# Minibinder variants against a DUF2203 domain-containing protein

The target is a DUF2203 domain-containing protein from Archangiaceae.

Target sequence: MRYFGVDEANRVVPLLTRTFEKVRPWVSRAQELSKELEALKGQGKRDAFTETLQEQHARLLEQIRTELHPLQEMGIEVKTADGLVDFHALLGGRTVYLCWRYGETAVGHWHELDTGFAGRQRIEDPEAFTPTYLS

Starting binder sequence: SSKYEEYFDKAEKIVEEAIKQQPDNEKIRRVLEHLKAIRERRGKISKELLKAMLIIHLENALDVFEKAGVNVDKDELRKIIEELRA

In silico complex, binder last:
Amino acid sequence: MRYFGVDEANRVVPLLTRTFEKVRPWVSRAQELSKELEALKGQGKRDAFTETLQEQHARLLEQIRTELHPLQEMGIEVKTADGLVDFHALLGGRTVYLCWRYGETAVGHWHELDTGFAGRQRIEDPEAFTPTYLS
Amino acid sequence: SSKYEEYFDKAEKIVEEAIKQQPDNEKIRRVLEHLKAIRERRGKISKELLKAMLIIHLENALDVFEKAGVNVDKDELRKIIEELRA
Repeated sequence: MRYFGVDEANRVVPLLTRTFEKVRPWVSRAQELSKELEALKGQGKRDAFTETLQEQHARLLEQIRTELHPLQEMGIEVKTADGLVDFHALLGGRTVYLCWRYGETAVGHWHELDTGFAGRQRIEDPEAFTPTYLS
Repeated sequence: SSKYEEYFDKAEKIVEEAIKQQPDNEKIRRVLEHLKAIRERRGKISKELLKAMLIIHLENALDVFEKAGVNVDKDELRKIIEELRA
């Protein structure tokens, strides 16, 4: 498991911003197609429109997955496809999350593993968060 | 509106030309079938969904035509996509 320091996480923010700027429209379209798919479920239709809708939805999900995959390879946890990410971090030997949401210019918050975004707190001492590669 | 009618007319003509070049290519035939299916839902689905599905479909059509090696007016399709995104 990779642990991030605050400076290290901040260096990724430009990449995160560009990635989600690209991906967010795809997520919005996928949500629209998903709503129509749910509406069609109760009708049992197997026509060409339903086929097209299913294929397009699957293609969008694959595009989103492919574009987000490099972030996951870097050890970044993508919590929502529209731009909520967490970085594993060590605070006094305890595993926590550094937290970033699309639109934030920096990683400025952290939270416990079990509190999520709603429980996030401001980072008061960035040096308290120890990255993995500082043995 | 009449602009979407123009888009569908132009796109169908291009796809029909691709079918003439490779009449046994099932992927090309499905491009037309699906395009017509989207067209039939005009006025029955939201404008945002219609726009999204048409953009995605034309992008897929371009990929199918490139891989098949058909000689059709791909630039007209790209123009339609660009206009839809504007």

All structures and binding outcomes here are computed predictions, with no measurements behind them.

## Helix 3 and the loop before it

Round 1 makes I56V in the starting binder, the first reference, where Ile56 rests against target Leu33 and Gln56. The short version: likely far worse binding. No reliable bound structure emerges, and the contacts do not explain why one methyl group matters so much here.

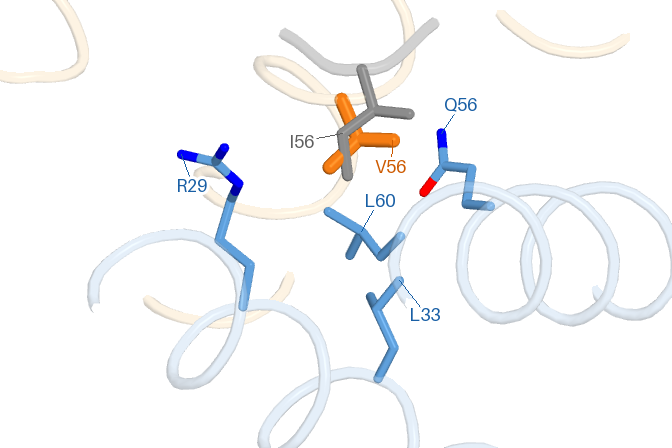
I56V, with the old side chain gray, the new one orange, and target Arg29, Leu33, Gln56 and Leu60 blue. Only one of the repeated predictions is pictured each time, with dashes for its possible hydrogen bonds; only those that persist from model to model count as bonds in the text.

Round 2 tries I56R at the same site between target Leu33 and Gln56. The modelled interface is plausibly less stable. The binder's placement is uncertain, perhaps because a long, charged side chain suits this partly hydrophobic patch poorly.

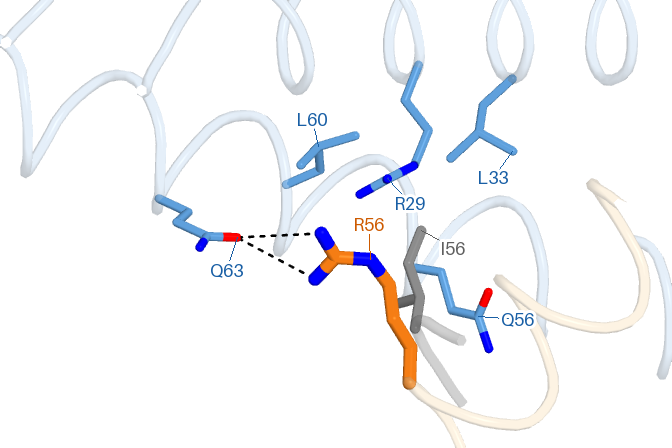
I56R among target Arg29, Leu33, Gln56, Leu60 and Gln63.

Round 3, E48H, replaces a glutamate that grazes target Glu32. Recognition of the target is predicted to deteriorate. No dependable pose results, which so marginal a contact does not explain.

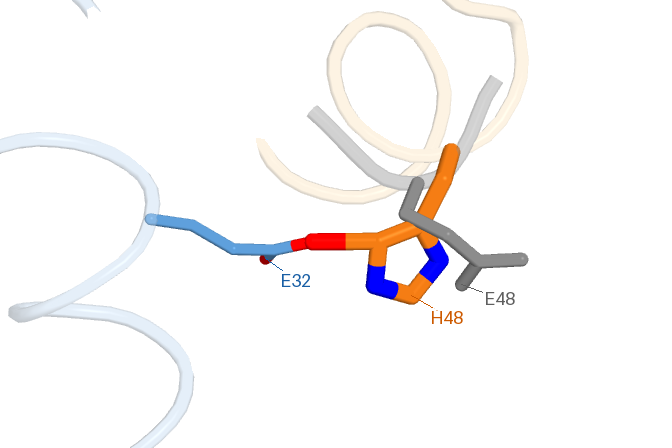
E48H beside target Glu32.

Round 4, H57E, replaces a histidine in faint contact with target Gln56. Against the reference, it raises predicted affinity and is carried forward. Binder Glu57 hydrogen-bonds to target Gln56 and forms a salt bridge with target Arg59, which probably accounts for the gain. Binder His34 also shifts its hydrogen bonding from target Glu51 and Thr52 to Glu55.

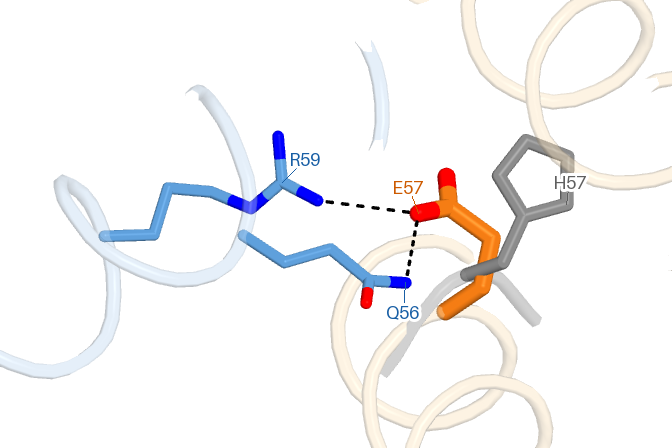
H57E with target Gln56 and Arg59.

Round 5 is M53I+N60I. Binder Met53 lies against target Phe49, Leu53 and Gln56, and binder Asn60 against target Arg59. The variant is expected to bind much more loosely. Ile53 keeps the hydrophobic contacts and a backbone hydrogen bond to target Gln56 but stops packing against it, while Ile60 touches target Gln56 and Arg59. Branched side chains may fit badly, though neither mutation can be blamed alone.

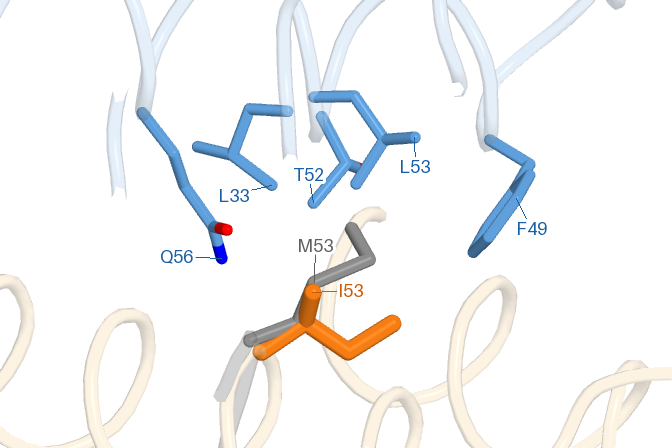
M53I among target Leu33, Phe49, Thr52, Leu53 and Gln56.

Round 6, I45Y, changes a loop residue that leans on target Phe49. In short, the prediction is far worse binding. No convincing complex forms, suggesting that the loop has too little room for a tyrosine ring.

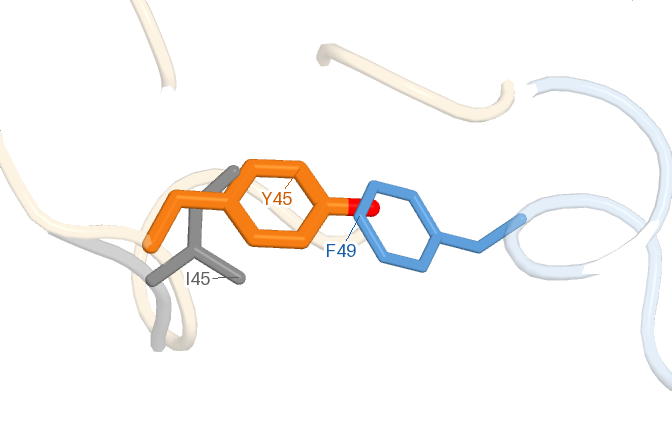
I45Y overlaid on the reference pose, near target Phe49.

Round 7, M53R+N60E, returns to the methionine on target Phe49, Leu53 and Gln56 and the asparagine on target Arg59. The computed interface is plausibly much less stable. The pose is unresolved. Burying a charge at binder position 53 could be costly, but Glu60 may contribute too.

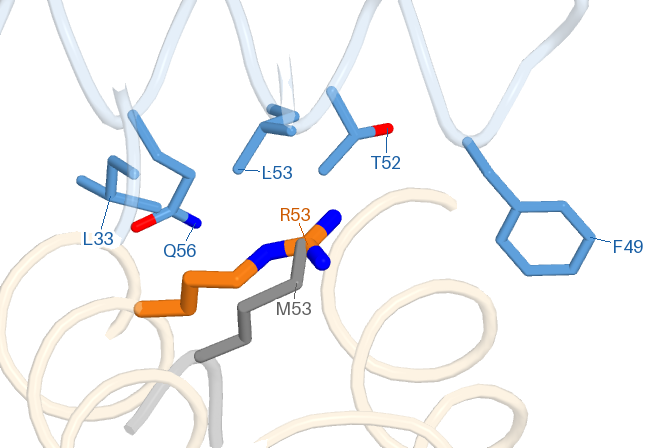
M53R with target Leu33, Phe49, Thr52, Leu53 and Gln56.

## The helix 2 face

Round 8 makes H34T, where the histidine touches target Thr52 and hydrogen-bonds to target Glu55. With this mutation, recognition is expected to deteriorate. Thr34 only brushes target Thr52 and Gln56, and binder Ala37 and Ile38 lose their packing. Threonine is probably too short to span the gap.

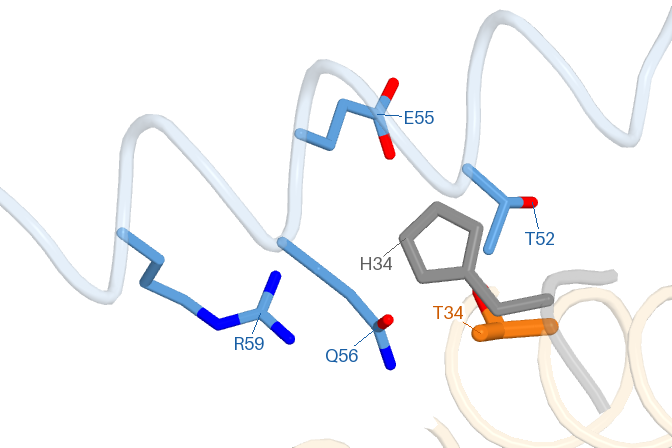
H34T facing target Thr52, Glu55, Gln56 and Arg59.

Round 9, A37F+I38W, enlarges residues that sit on target Ala48 and Thr52, respectively. Relative to the reference, the pair sharply lowers predicted affinity. The binder cannot be placed reliably, possibly because one or both rings crowd this face.

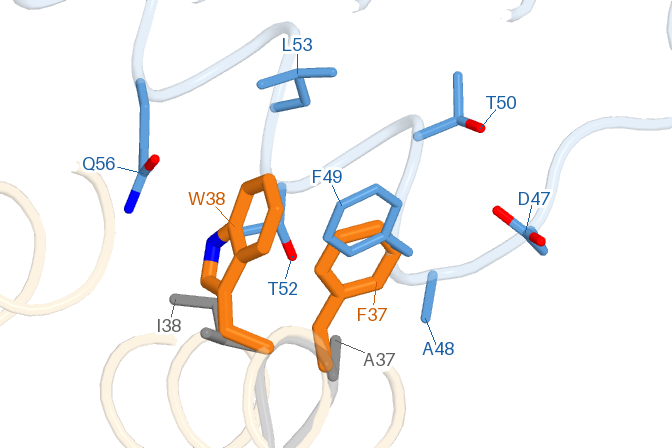
A37F+I38W overlaid on the reference pose, with target residues including Ala48, Phe49 and Thr52.

## The polar rim

Round 10 is L49Y+E59K. On helix 3, binder Leu49 contacts target Glu36, and binder Glu59 pairs with target Arg29. The modelled binder likely binds far more loosely. It has no settled pose. Tyrosine's bulk, a lysine facing an arginine, or both could be responsible.

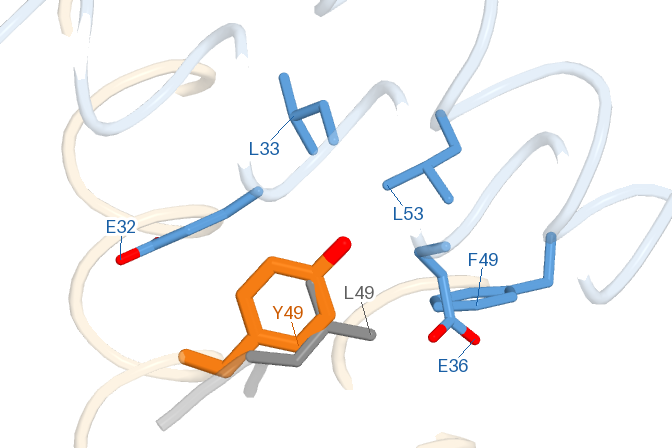
L49Y among target Glu32, Leu33, Glu36, Phe49 and Leu53.

Round 11, R30M+N60W, replaces a helix 2 arginine salt-bridged to target Glu55 and the asparagine on target Arg59. The short version: likely no change in predicted binding, so the reference stays. Met30 hardly reaches target Glu55, while Trp60 lies against target Arg59. Either the salt bridge is dispensable or the tryptophan offsets its loss.

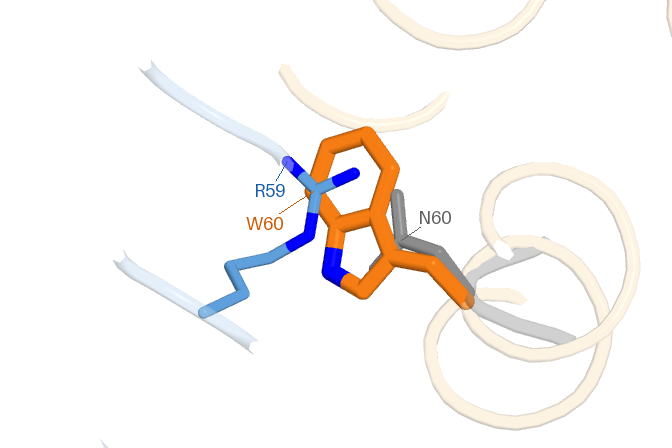
N60W beside target Arg59.

Round 12, E57D, shortens the glutamate that engages target Gln56 and Arg59. The predicted interface is plausibly less stable. The binder adopts a different pose, with Asp57 salt-bridged to target Arg2. Since the charge is unchanged, the original site seems to need glutamate's reach.

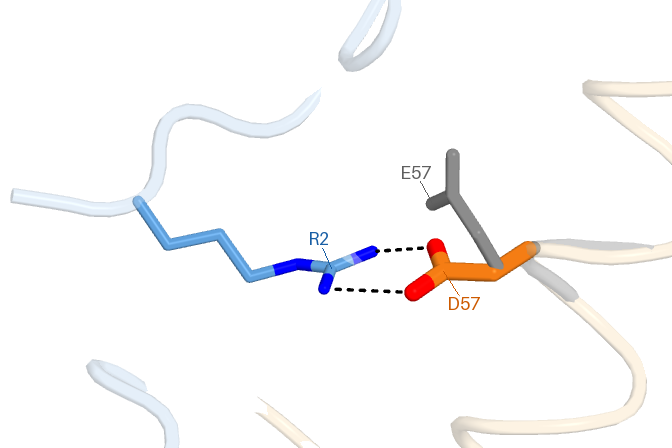
E57D near target Arg2, with the reference binder overlaid on the new pose.

## The helix 3 packing face

Round 13 applies I56V to the reference carrying H57E, where Ile56 touches target Arg29, Leu33 and Gln56. Recognition is predicted to improve, and this variant becomes the reference. Val56 contacts target Arg29, Gln56 and Leu60, while binder Leu49 gains target Leu33 and binder Ile55 gains target Arg29. The same mutation fares far worse in round 1, so the smaller side chain may help the helix settle only once Glu57 anchors it.

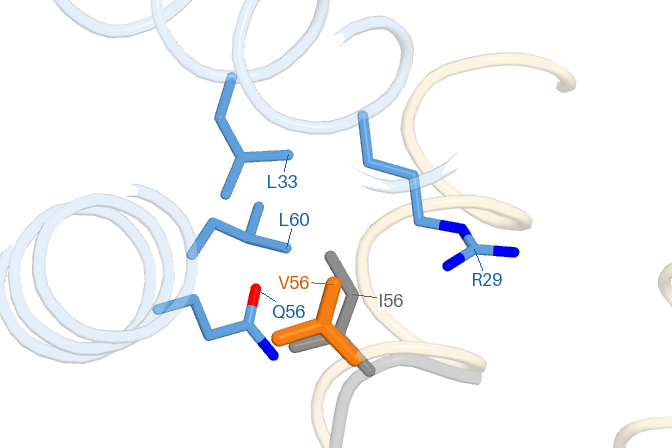
I56V with target Arg29, Leu33, Gln56 and Leu60.

Round 14, N60D, changes an asparagine that now both touches and hydrogen-bonds to target Arg59. With the reference as baseline, it greatly lowers computed affinity. Asp60 forms a salt bridge with that arginine, while binder Leu49 loses target Leu33. These contacts do not readily explain so large a drop.

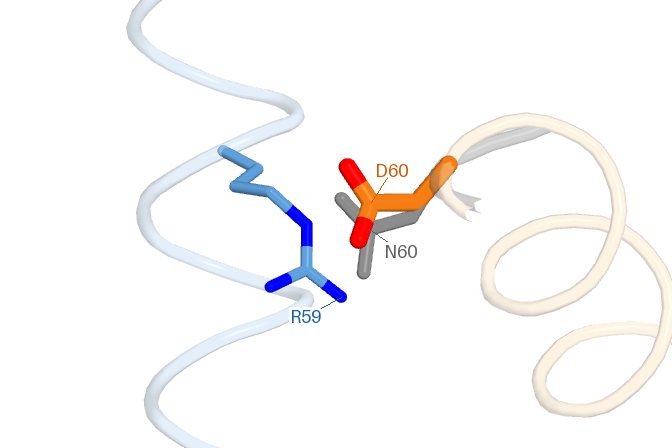
N60D next to target Arg59.

Round 15, L49E, replaces a leucine nestled against target Glu32, Leu33 and Glu36. The binder is expected to hold on much more loosely. No trustworthy pose is found. The new carboxylate probably gives up hydrophobic packing and repels both target glutamates.

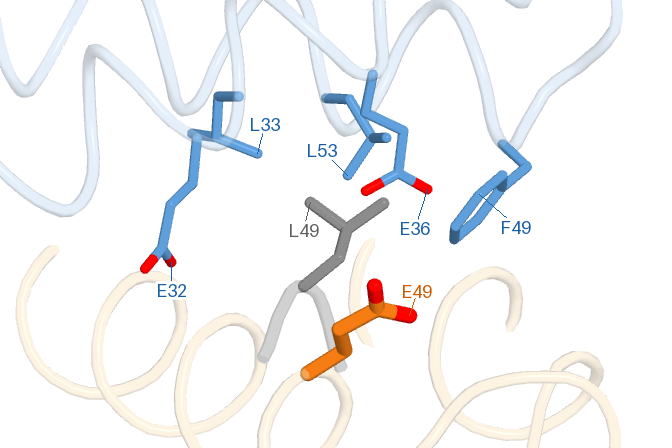
L49E with target Glu32, Leu33, Glu36, Phe49 and Leu53.

Round 16, A52E, alters an alanine resting on target Arg29. In brief, binding is predicted to be far worse. The complex is poorly defined. Although glutamate could pair with the arginine, it may be too large here, or too near target Glu32.

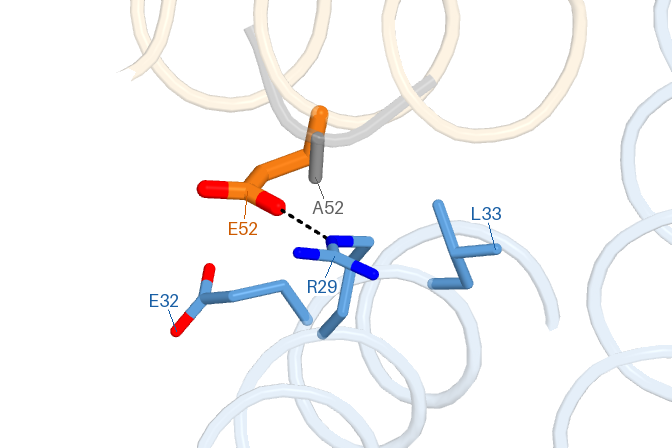
A52E near target Arg29, Glu32 and Leu33.

## Around target Glu55, Glu32 and Arg29

Round 17, R30H, replaces the binder arginine paired with target Glu55. The modelled interface is plausibly less stable. His30 makes no lasting target contact, though binder Asp63 gains a salt bridge to target Arg59. Losing the original ion pair may be the cost, but round 11 shows that this loss can be tolerated in another setting.

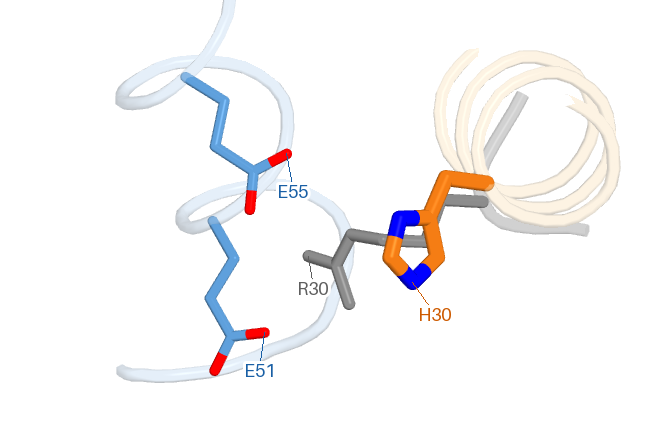
R30H with target Glu51 and Glu55.

Round 18 is E48K+R85E. Binder Glu48 skims target Glu32, and binder Arg85, on helix 4, sits close to target Arg29. With both mutations, recognition is predicted to improve, and the pair joins the reference. Lys48 packs against target Glu32 and forms a salt bridge with it, while Glu85 pairs with target Arg29. Turning like charges into opposite ones probably helps, though each mutation's share is unknown.

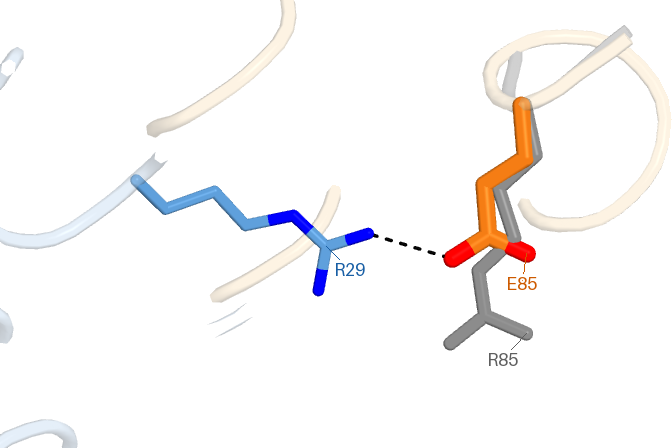
R85E beside target Arg29.

Round 19, A52Q, lengthens the alanine on target Arg29. Compared with the reference, it lowers predicted affinity. Gln52 touches and hydrogen-bonds to that arginine, but binder Glu59 loses its salt bridge to it. As with A52E, a larger side chain seems to disturb this site.

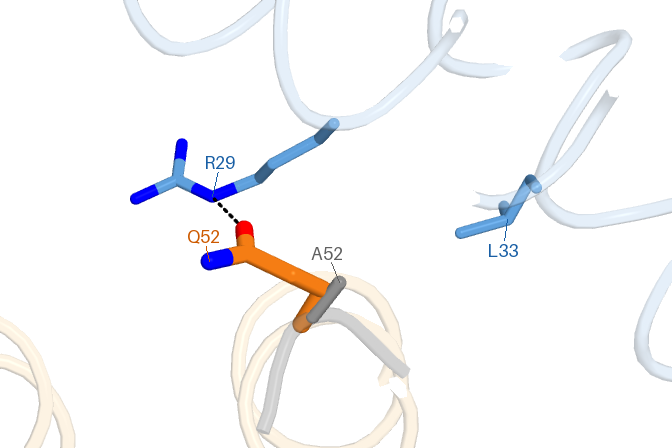
A52Q with target Arg29 and Leu33.

## The whole interface

The best design overall carries E48K+I56V+H57E+R85E. It is predicted to bind far better than the start, with a confidently modelled interface.

Final sequence: SSKYEEYFDKAEKIVEEAIKQQPDNEKIRRVLEHLKAIRERRGKISKKLLKAMLIVELENALDVFEKAGVNVDKDELRKIIEELEA

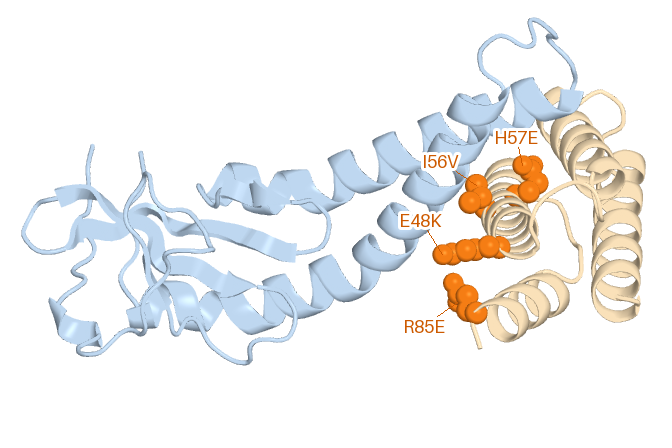
The final complex, with the target pale blue, the binder pale orange, and side chains that differ from the start as orange spheres.

The predictions favor a compact hydrophobic core. Binder Met53 covers target Leu33, Phe49, Leu53 and Gln56, supported by binder Ile45 and Leu49. At binder position 56, valine beats isoleucine with Glu57 present, but not with His57. On helix 2, they favor His34 reaching target Thr52 and Glu55, alongside binder Ala37 and Ile38.

Around the core, the predictions favor well-placed polar partners: binder Lys48 for target Glu32, binder Glu59 and Glu85 for target Arg29, and, less clearly, binder Arg30 for target Glu55. Binder position 57 does best as glutamate, which in the final model keeps its hydrogen bond to target Gln56 but not its salt bridge. Neutral binder Asn60 suits target Arg59.

They disfavor enlarging binder Ala52, tyrosine at 45, glutamate at 49, arginine at 56, and aromatic rings at 37 and 38 together. Aspartate at binder position 57 or 60 also fares poorly despite forming a salt bridge, so opposite charge alone is not enough.